# Design review: a nanobody against bacterial acylphosphatase

Target, bacterial acylphosphatase: MILKLKVYGRVQGVGYRYFIKNIALKLNISGYVKNLPDGSVEILAKSDEKNLSSFKAFVIKGNGFSRVEDIEEKILDKLENNINEFVVKY

Starting nanobody, numbered sequentially along the chain: EVQLVESGGGLVQAGGSLRLSCAASGFSFFLANMGWYRQAPGKQRVVVASILLDGSTNYANSVKGRFTISRDNAKNTVYLQMNSLKPEDTAVYYCARIRLRGGTQYPSWGQGTQVTVSS

Predicted complex (target, then binder):
């Protein structure tokens, strides 16, 4: 399963991308996290449904300095590129 | 496909209580800000309660202290506990997703559930 998330709130400049990367590695999630120009964070996450369900709970909870206010979710059928790791994109 | 199924409405005497349920499917429920709306005859649909991702709640002044919104993410369900009901609360009640930021998607609506409060 492949999810594309757009996360709104106080999510840039608070260590959120590193928090997301650490959780993704722990849950064996492939994809990326990056800041968007509008102040939101984009996350691409590939894994099984069980791991992605756990991942989404951490996405909402954040790292104590972040505040997630709203999330857009899109389920993708396939990736444009093969992704085997989880990286922070700039 | 988004589906929202409201239930729990009925006829109740003033001062009574009802609990509404909304079963949601077709989206990641626990990622959604949710709300209850009502539409009285001849009036526009208005929000009466909301529950956000962080668990915070908001209420219209006309229902504050009488209505309580809650959610059960394991059951993909949002609830509205309605106490001390008044004839003015008579309406069709709907649940829907609320967008605070981002997206331009309009809410999907279910059939609603009728609440009728008699004097």
């Amino acid at each position: 399963m492949i999810l594309k998330l757009k996360v709104y709130g106080r999510v840039q400049g608070v260590g959120y991308r590193y928090f997301i990367k650490n959780i993704a590695l722990k849950l064996n999630i492939s994809g990326y996290v990056k800041n968007l120009p509008d102040g939101s964070v984009e996350i691409l996450a590939k894994s099984d449904e069980k791991n992605l369900s756990s991942f989404k709970a951490f996405v909402i909870k954040g790292n104590g300095f972040s505040r997630v206010e709203d999330i857009e979710e899109k389920i993708l059928d396939k990736l444009e590129n093969n992704i085997n790791e989880f990286v922070v994109k700039y | 496909e988004v589906q929202l199924v409201e239930s729990g409405g009925g006829l109740v005497q003033a001062g009574g209580s009802l609990r509404l349920s909304c079963a949601a499917s077709g989206f990641s429920f626990f990622l959604a800000n949710m709300g209850w709306y009502r539409q009285a005859p001849g009036k526009q649909r208005v929000v009466v309660a909301s529950i956000l991702l962080d668990g915070s709640t908001n209420y219209a002044n006309s229902v504050k202290g009488r209505f309580t919104i809650s959610r059960d993410n394991a059951k993909n369900t949002v609830y509205l506990q309605m106490n001390s009901l008044k004839p003015e609360d008579t309406a069709v009640y709907y649940c829907a997703r609320i967008r605070l930021r981002g997206g331009t998607q309009y809410p999907s609506w279910g059939q609603g559930t009728q609440v009728t409060v008699s004097s």

Binding has not been measured, and every structure and outcome described here is a computational prediction.

## 1. Phe30Arg and Arg101Asn

Against the starting design, the variant with Phe30Arg in CDR1 and Arg101Asn in CDR3 loses on predicted affinity. Originally, binder Phe30 rests against target helix residues Lys56 and Ile60. Binder Arg101 lies against target Tyr8, forms a salt bridge with Glu69 and hydrogen-bonds through its backbone to Asp70. The variant cannot be placed reliably on the target, so its contacts are unknown, and neither mutation can be blamed alone.

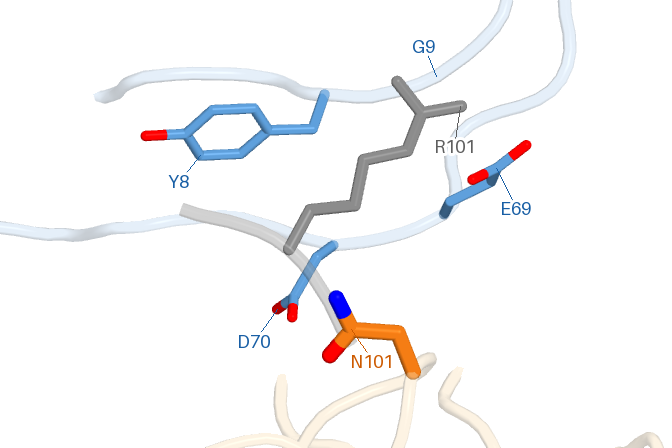
Arg101Asn laid onto the earlier pose, with the old side chain gray, the new one orange, and target Tyr8, Glu69 and Asp70 blue. The close-ups each come from a single predicted structure, whose polar contacts are dashed; a bond that most other predictions lack is treated as absent in the text.

## 2. Leu53Pro

Leu53Pro, in CDR2, lowers the binder's predicted affinity. The leucine sits against target Asp70, whereas the proline variant has no dependable bound arrangement. Proline has less reach and restricts the backbone, so it may both remove the contact and distort the loop.

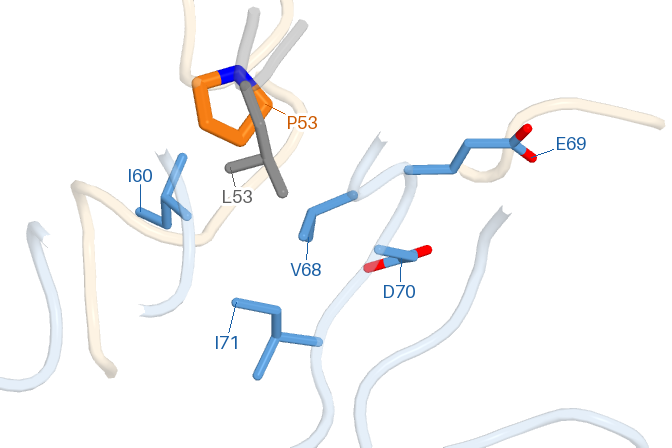
Leu53Pro laid onto the earlier pose, beside target Ile60, Asp70 and Ile71.

## 3. Arg99Asn and Gly102Asn

When Arg99Asn and Gly102Asn enter CDR3 of the starting design, modelled binding declines. Binder Arg99 forms salt bridges with target Asp70 and Glu72 and a hydrogen bond to the Ile71 backbone, while binder Gly102 only grazes target Tyr8 and Glu72. The variant's placement is uncertain. Losing a positive charge beside an acidic strand could matter, as could losing glycine's flexibility.

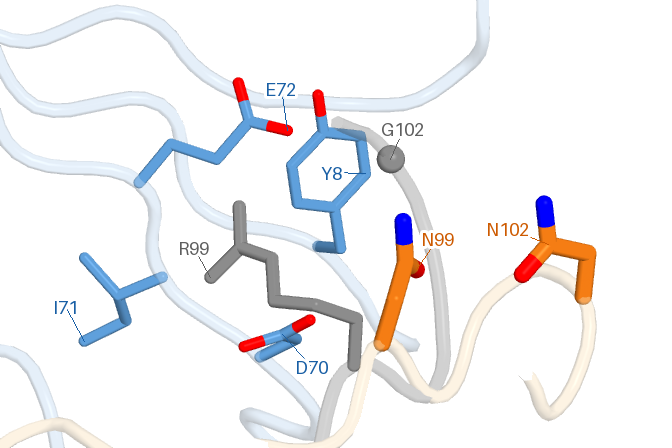
Arg99Asn and Gly102Asn with target Tyr8, Asp70, Ile71 and Glu72.

## 4. Arg101Phe

Introducing Arg101Phe is predicted to leave binding about the same. The CDR3 residue gives up its salt bridge to target Glu69 and its backbone hydrogen bond to Asp70, and the new ring lies against target Tyr8 and Glu69. Aromatic packing plausibly offsets the lost polar contacts. The starting design remains the best design so far.

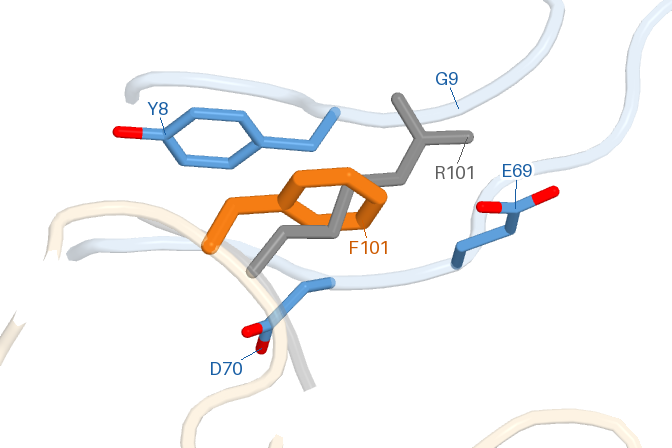
Arg101Phe with target Tyr8, Glu69 and Asp70.

## 5. Phe30Ile

If the binder takes on Phe30Ile, its predicted engagement with the target is greatly enhanced. Phenylalanine presses against target Lys56 and Ile60, whereas isoleucine only brushes Ile60. Elsewhere, binder Leu53 gains contact with target Ile60, and binder Arg97 loses its hydrogen bond to the target Ile71 backbone.

Local contacts alone do not explain the gain, though removing a rigid ring beside the helix may let the nanobody settle differently. Phe30Ile is carried forward.

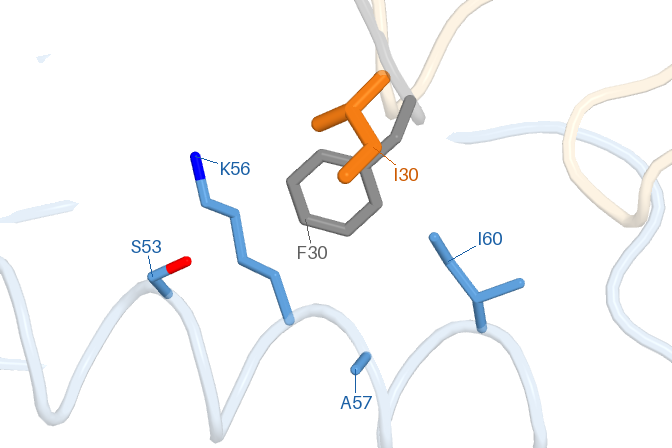
Phe30Ile with target Ser53, Lys56, Ala57 and Ile60.

## 6. Asn33Asp and Gly103Asp

With Asn33Asp in CDR1 and Gly103Asp in CDR3, the binder is expected to bind far less tightly than the best design so far. In that design, binder Asn33 hydrogen-bonds to the backbone of target Glu69, and the binder's Gly103 backbone bonds to the same residue. No trustworthy complex emerges for the variant. Both mutations bring negative charge toward an acidic strand, making repulsion a likely cause.

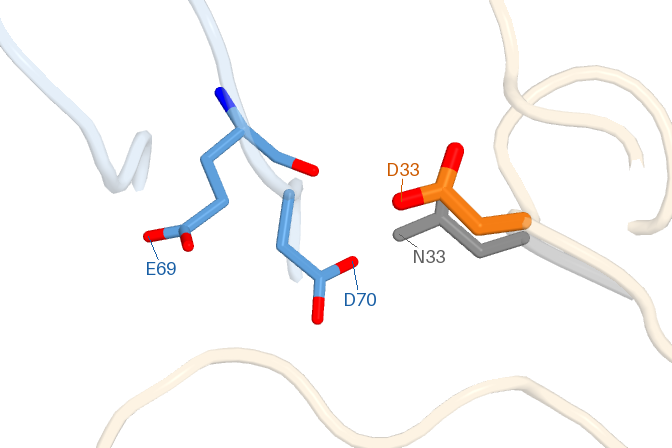
Asn33Asp laid onto the earlier pose, beside target Glu69 and Asp70.

## 7. Arg101Met

Against the best design so far, the Arg101Met variant loses on predicted affinity. With Ile30 in place, binder Arg101 lies against target Tyr8 and forms salt bridges with Asp70 and Glu72. Methionine still touches Tyr8 and Asp70, with a backbone hydrogen bond to the latter, but cannot pair charges.

Binder Arg99 picks up a salt bridge to target Glu72, and binder Ile30 replaces Leu53 against target Ile60. These shifts apparently fall short of replacing the arginine.

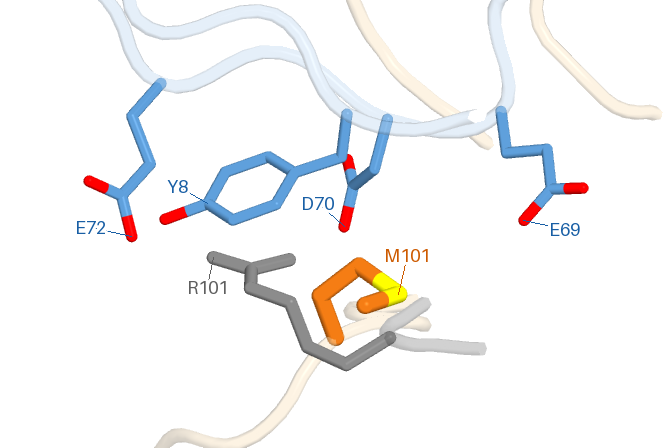
Arg101Met with target Tyr8, Glu69, Asp70 and Glu72.

## 8. Gly102Val

Gly102Val sharply lowers this binder's predicted affinity. The glycine backbone hydrogen-bonds to target Glu69, while valine finds no lasting contact. The backbone bond from binder Leu100 to target Asp70 also disappears. A branched residue probably cannot adopt the conformation that holds this part of CDR3 along the target strand.

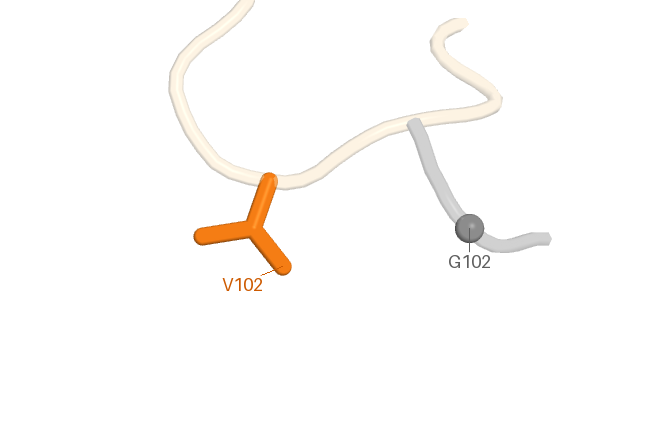
Gly102Val with the old binder laid onto the new pose and no target residue near enough to draw.

## 9. Asn33Asp

When Asn33Asp alone is introduced into the best design so far, modelled binding declines steeply. The variant's position on the target is unresolved, but chemistry suggests a reason. Asparagine can donate a hydrogen bond to the target Glu69 backbone, whereas aspartate lacks that donor and adds negative charge near target Glu69 and Asp70. This mutation could account for the loss in variant 6, although Gly103Asp is not thereby shown to be harmless.

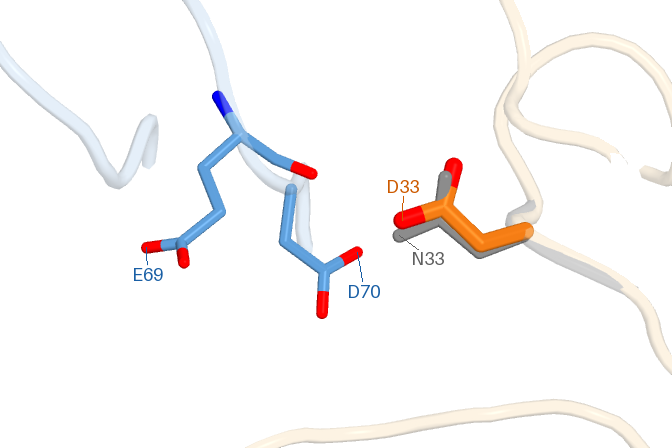
Asn33Asp superposed on the earlier pose, with target Glu69 and Asp70.

## 10. Leu53Phe

Introducing Leu53Phe is predicted to lower binding greatly. In the best design so far, this CDR2 leucine nestles against target Ile60 and Ile71, spanning helix and strand. The variant yields no reliable complex. Since phenylalanine is also hydrophobic, the likely problem is its size or flat shape.

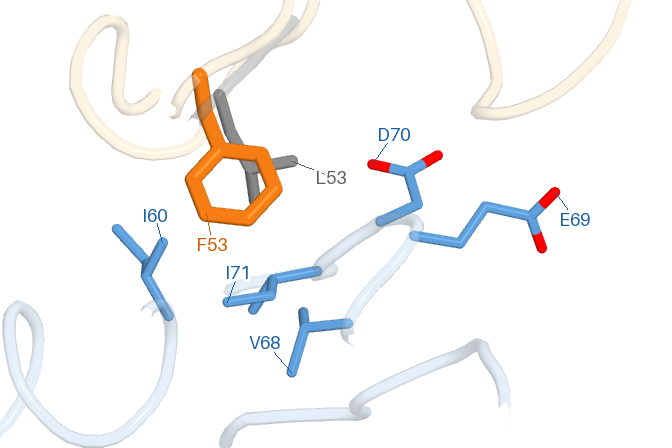
Leu53Phe laid onto the earlier pose, beside target Ile60, Val68 and Ile71.

## 11. Leu31Phe and Leu53His

If the binder takes on Leu31Phe and Leu53His, its predicted engagement is severely impaired. Leu31 in CDR1 contacts target Lys56, Ile60, Ile71 and Glu73, and phenylalanine keeps these while also reaching target Leu5. Binder His53 trades leucine's contacts with target Ile60 and Ile71 for packing against Val68 and a hydrogen bond to its backbone. Crowding at position 31 or lost hydrophobic contact at 53 may outweigh the additions, but the effects are not separated.

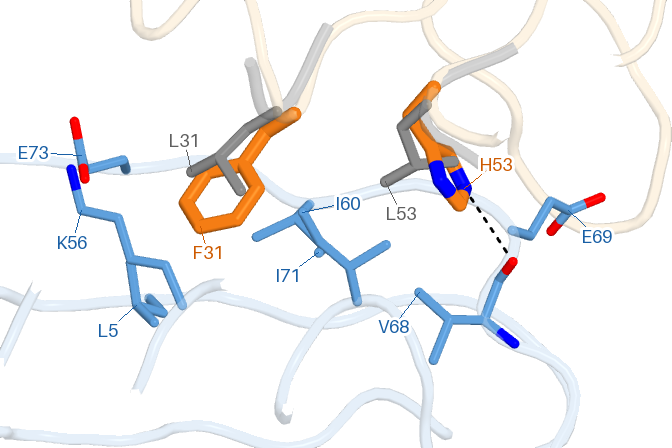
Leu31Phe and Leu53His with target Leu5, Lys56, Ile60, Val68, Ile71 and Glu73.

## 12. Arg99Asn

With Arg99Asn alone, the binder is expected to bind far less tightly. In this background, both arginine and asparagine merely skim target Asp70, so direct contacts do not explain the loss. Binder Asn33 gains a hydrogen bond to target Asp70 and binder Arg97 one to the target Ile71 backbone, while binder Leu53 loses contact with Ile71. Arginine may contribute longer-range attraction to the acidic strand or support the loop's shape.

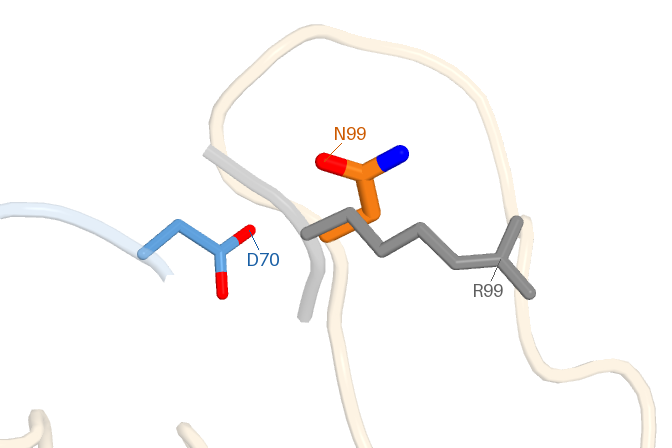
Arg99Asn with target Asp70.

## 13. Leu100Ile

Against the best design so far, the Leu100Ile variant wins on predicted affinity. Either CDR3 residue rests against target Glu69 and hydrogen-bonds through its backbone to Asp70, so the contacts offer no explanation. Isoleucine branches closer to the backbone and may favor an extended conformation beside the target strand. Leu100Ile is carried forward with Phe30Ile.

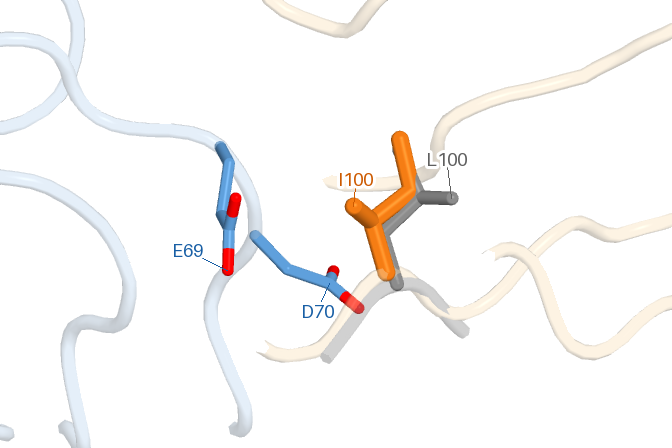
Leu100Ile with target Glu69 and Asp70.

## 14. Arg101Ala and Gly102Glu

Together, Arg101Ala and Gly102Glu sharply lower predicted affinity. Alanine touches target Tyr8 and makes a backbone hydrogen bond to Asp70, but the salt bridges to Asp70 and Glu72 are gone. Binder Glu102 has no stable partner, and neither it nor Gly103 keeps a backbone bond to target Glu69.

New polar contacts link binder Ser28, Asp54 and Arg97 to target Lys56, Arg67 and the Ile71 backbone, respectively. They apparently cannot compensate for a more negative CDR3 facing an acidic surface.

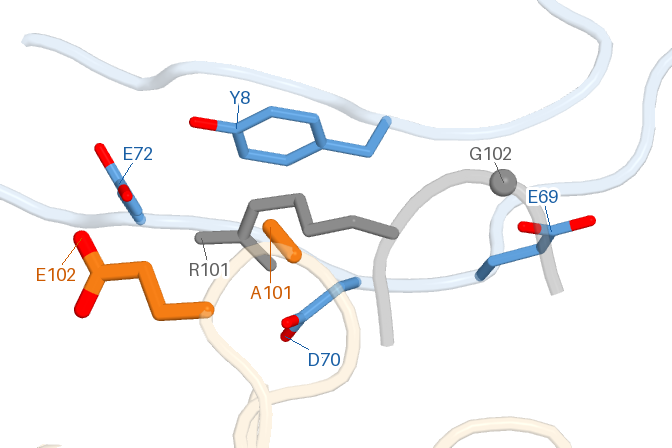
Arg101Ala and Gly102Glu with target Tyr8, Glu69, Asp70 and Glu72.

## 15. Ile100Tyr and Arg101Phe

When Ile100Tyr and Arg101Phe enter the best design so far, computed binding declines steeply. Tyrosine preserves isoleucine's contacts, while phenylalanine retains only target Tyr8. Binder Arg99 gains a salt bridge to target Asp70, but binder Gly102 and Gly103 lose their bonds to target Glu69.

Arg101Phe is neutral in variant 4, where the arginine it replaces has a different salt-bridge partner. That tolerance may not transfer to this arrangement, or the tyrosine may carry its own cost.

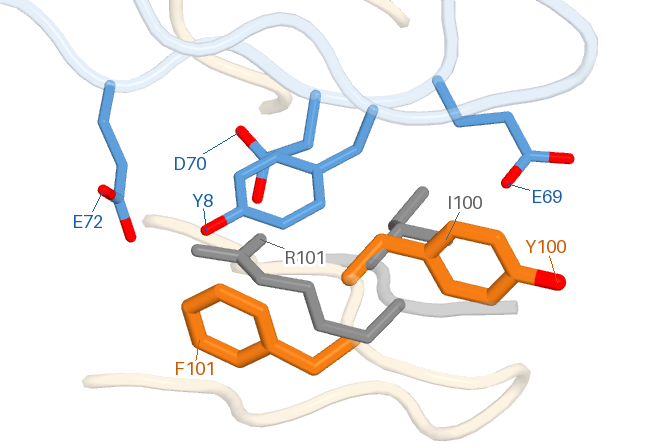
Ile100Tyr and Arg101Phe with target Tyr8, Glu69, Asp70 and Glu72.

## 16. Arg101Asn

Introducing Arg101Asn alone is predicted to weaken binding greatly. Asparagine stays against target Tyr8 but forfeits the salt bridges to Asp70 and Glu72, and binder Gly102 and Gly103 again release target Glu69. Binder Ile30 and Leu53 gain packing against target Ile60 and Val68, respectively, without rescuing the variant. The long, charged arginine appears to help anchor the neighboring backbone.

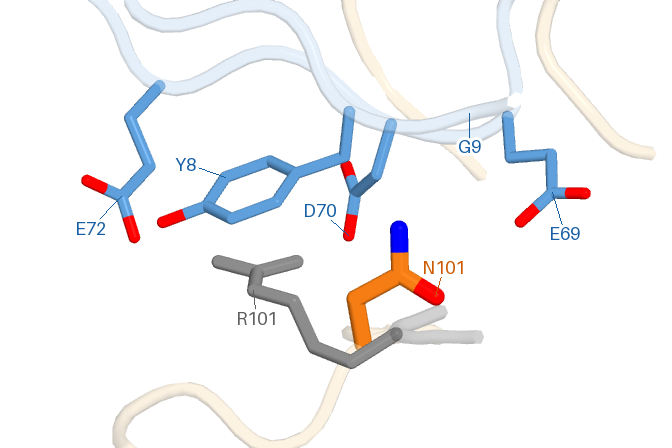
Arg101Asn with target Tyr8, Glu69, Asp70 and Glu72.

## 17. Ile30Gln and Leu31Val

If the binder takes on Ile30Gln and Leu31Val in CDR1, its predicted engagement is greatly enhanced. Where isoleucine only brushes target Ile60, glutamine hydrogen-bonds to the side chain and backbone of target Ser53 and lies along Lys56. The smaller valine keeps target Lys56 and Ile71 but gives up Ile60 and Glu73.

A flexible amide seems suited to this polar part of the helix, and valine may make room for it, though neither mutation is tested alone. Both are kept.

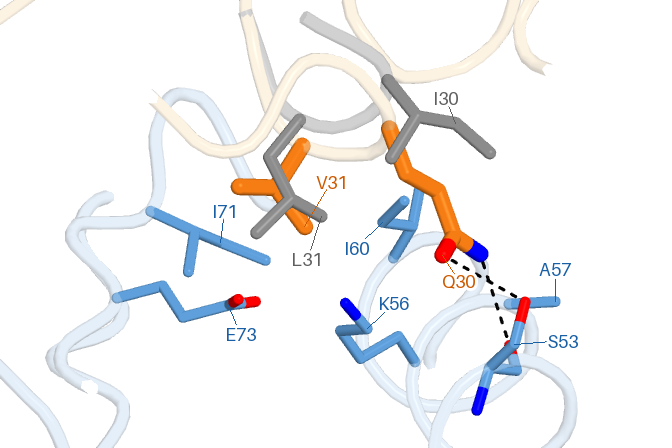
Ile30Gln and Leu31Val with target Ser53, Lys56, Ile60, Ile71 and Glu73.

## What the target wants from a binder

The best design overall is variant 17, which differs from the start by Phe30Gln, Leu31Val and Leu100Ile. Its interface is confidently modelled, and its predicted binding is far better than that of the starting design.

Final sequence: EVQLVESGGGLVQAGGSLRLSCAASGFSFQVANMGWYRQAPGKQRVVVASILLDGSTNYANSVKGRFTISRDNAKNTVYLQMNSLKPEDTAVYYCARIRIRGGTQYPSWGQGTQVTVSS

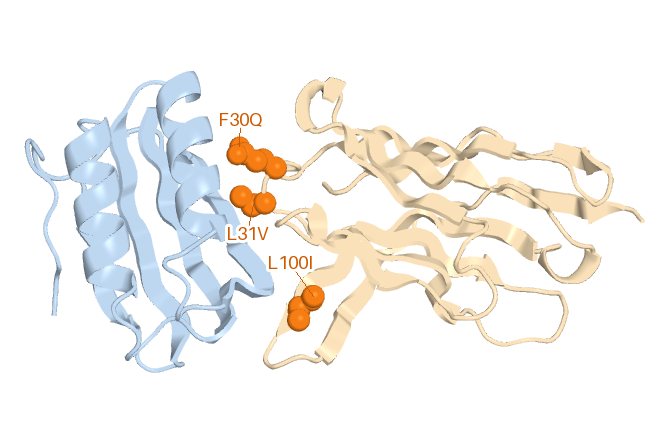
The whole final complex, with the target pale blue, the binder pale orange and the side chains that differ from the start as orange spheres.

Along the target's acidic strand, from Glu69 to Glu72, the predictions favor positive charge and backbone hydrogen bonds. Binder Arg101 pairs with target Asp70 and Glu72 while resting against Tyr8, and the backbones of binder Ile100, Gly102 and Gly103 bond to target Asp70 or Glu69. Isoleucine is preferred to leucine at position 100. The binder's Asn33 amide is worth keeping, as is Arg99 despite its little direct contact.

Around the helix, the predictions favor moderate size: binder Leu53 against target Ile60 and Ile71, and polar Gln30 paired with compact Val31 to meet target Ser53, Lys56 and Ile71. Binder Ser28 adds a hydrogen bond to target Glu73, though its importance is untested.

The predictions argue against acidic residues facing the strand, replacing Gly102, removing the charge at 99 or 101 in this arrangement, and proline or aromatic rings at 53. Phenylalanine is also disfavored at 30, while rings at 31 and 100 are suspect only from paired mutations. Several losing variants gain contacts, so a new contact is best judged alongside what the rest of the interface gives up.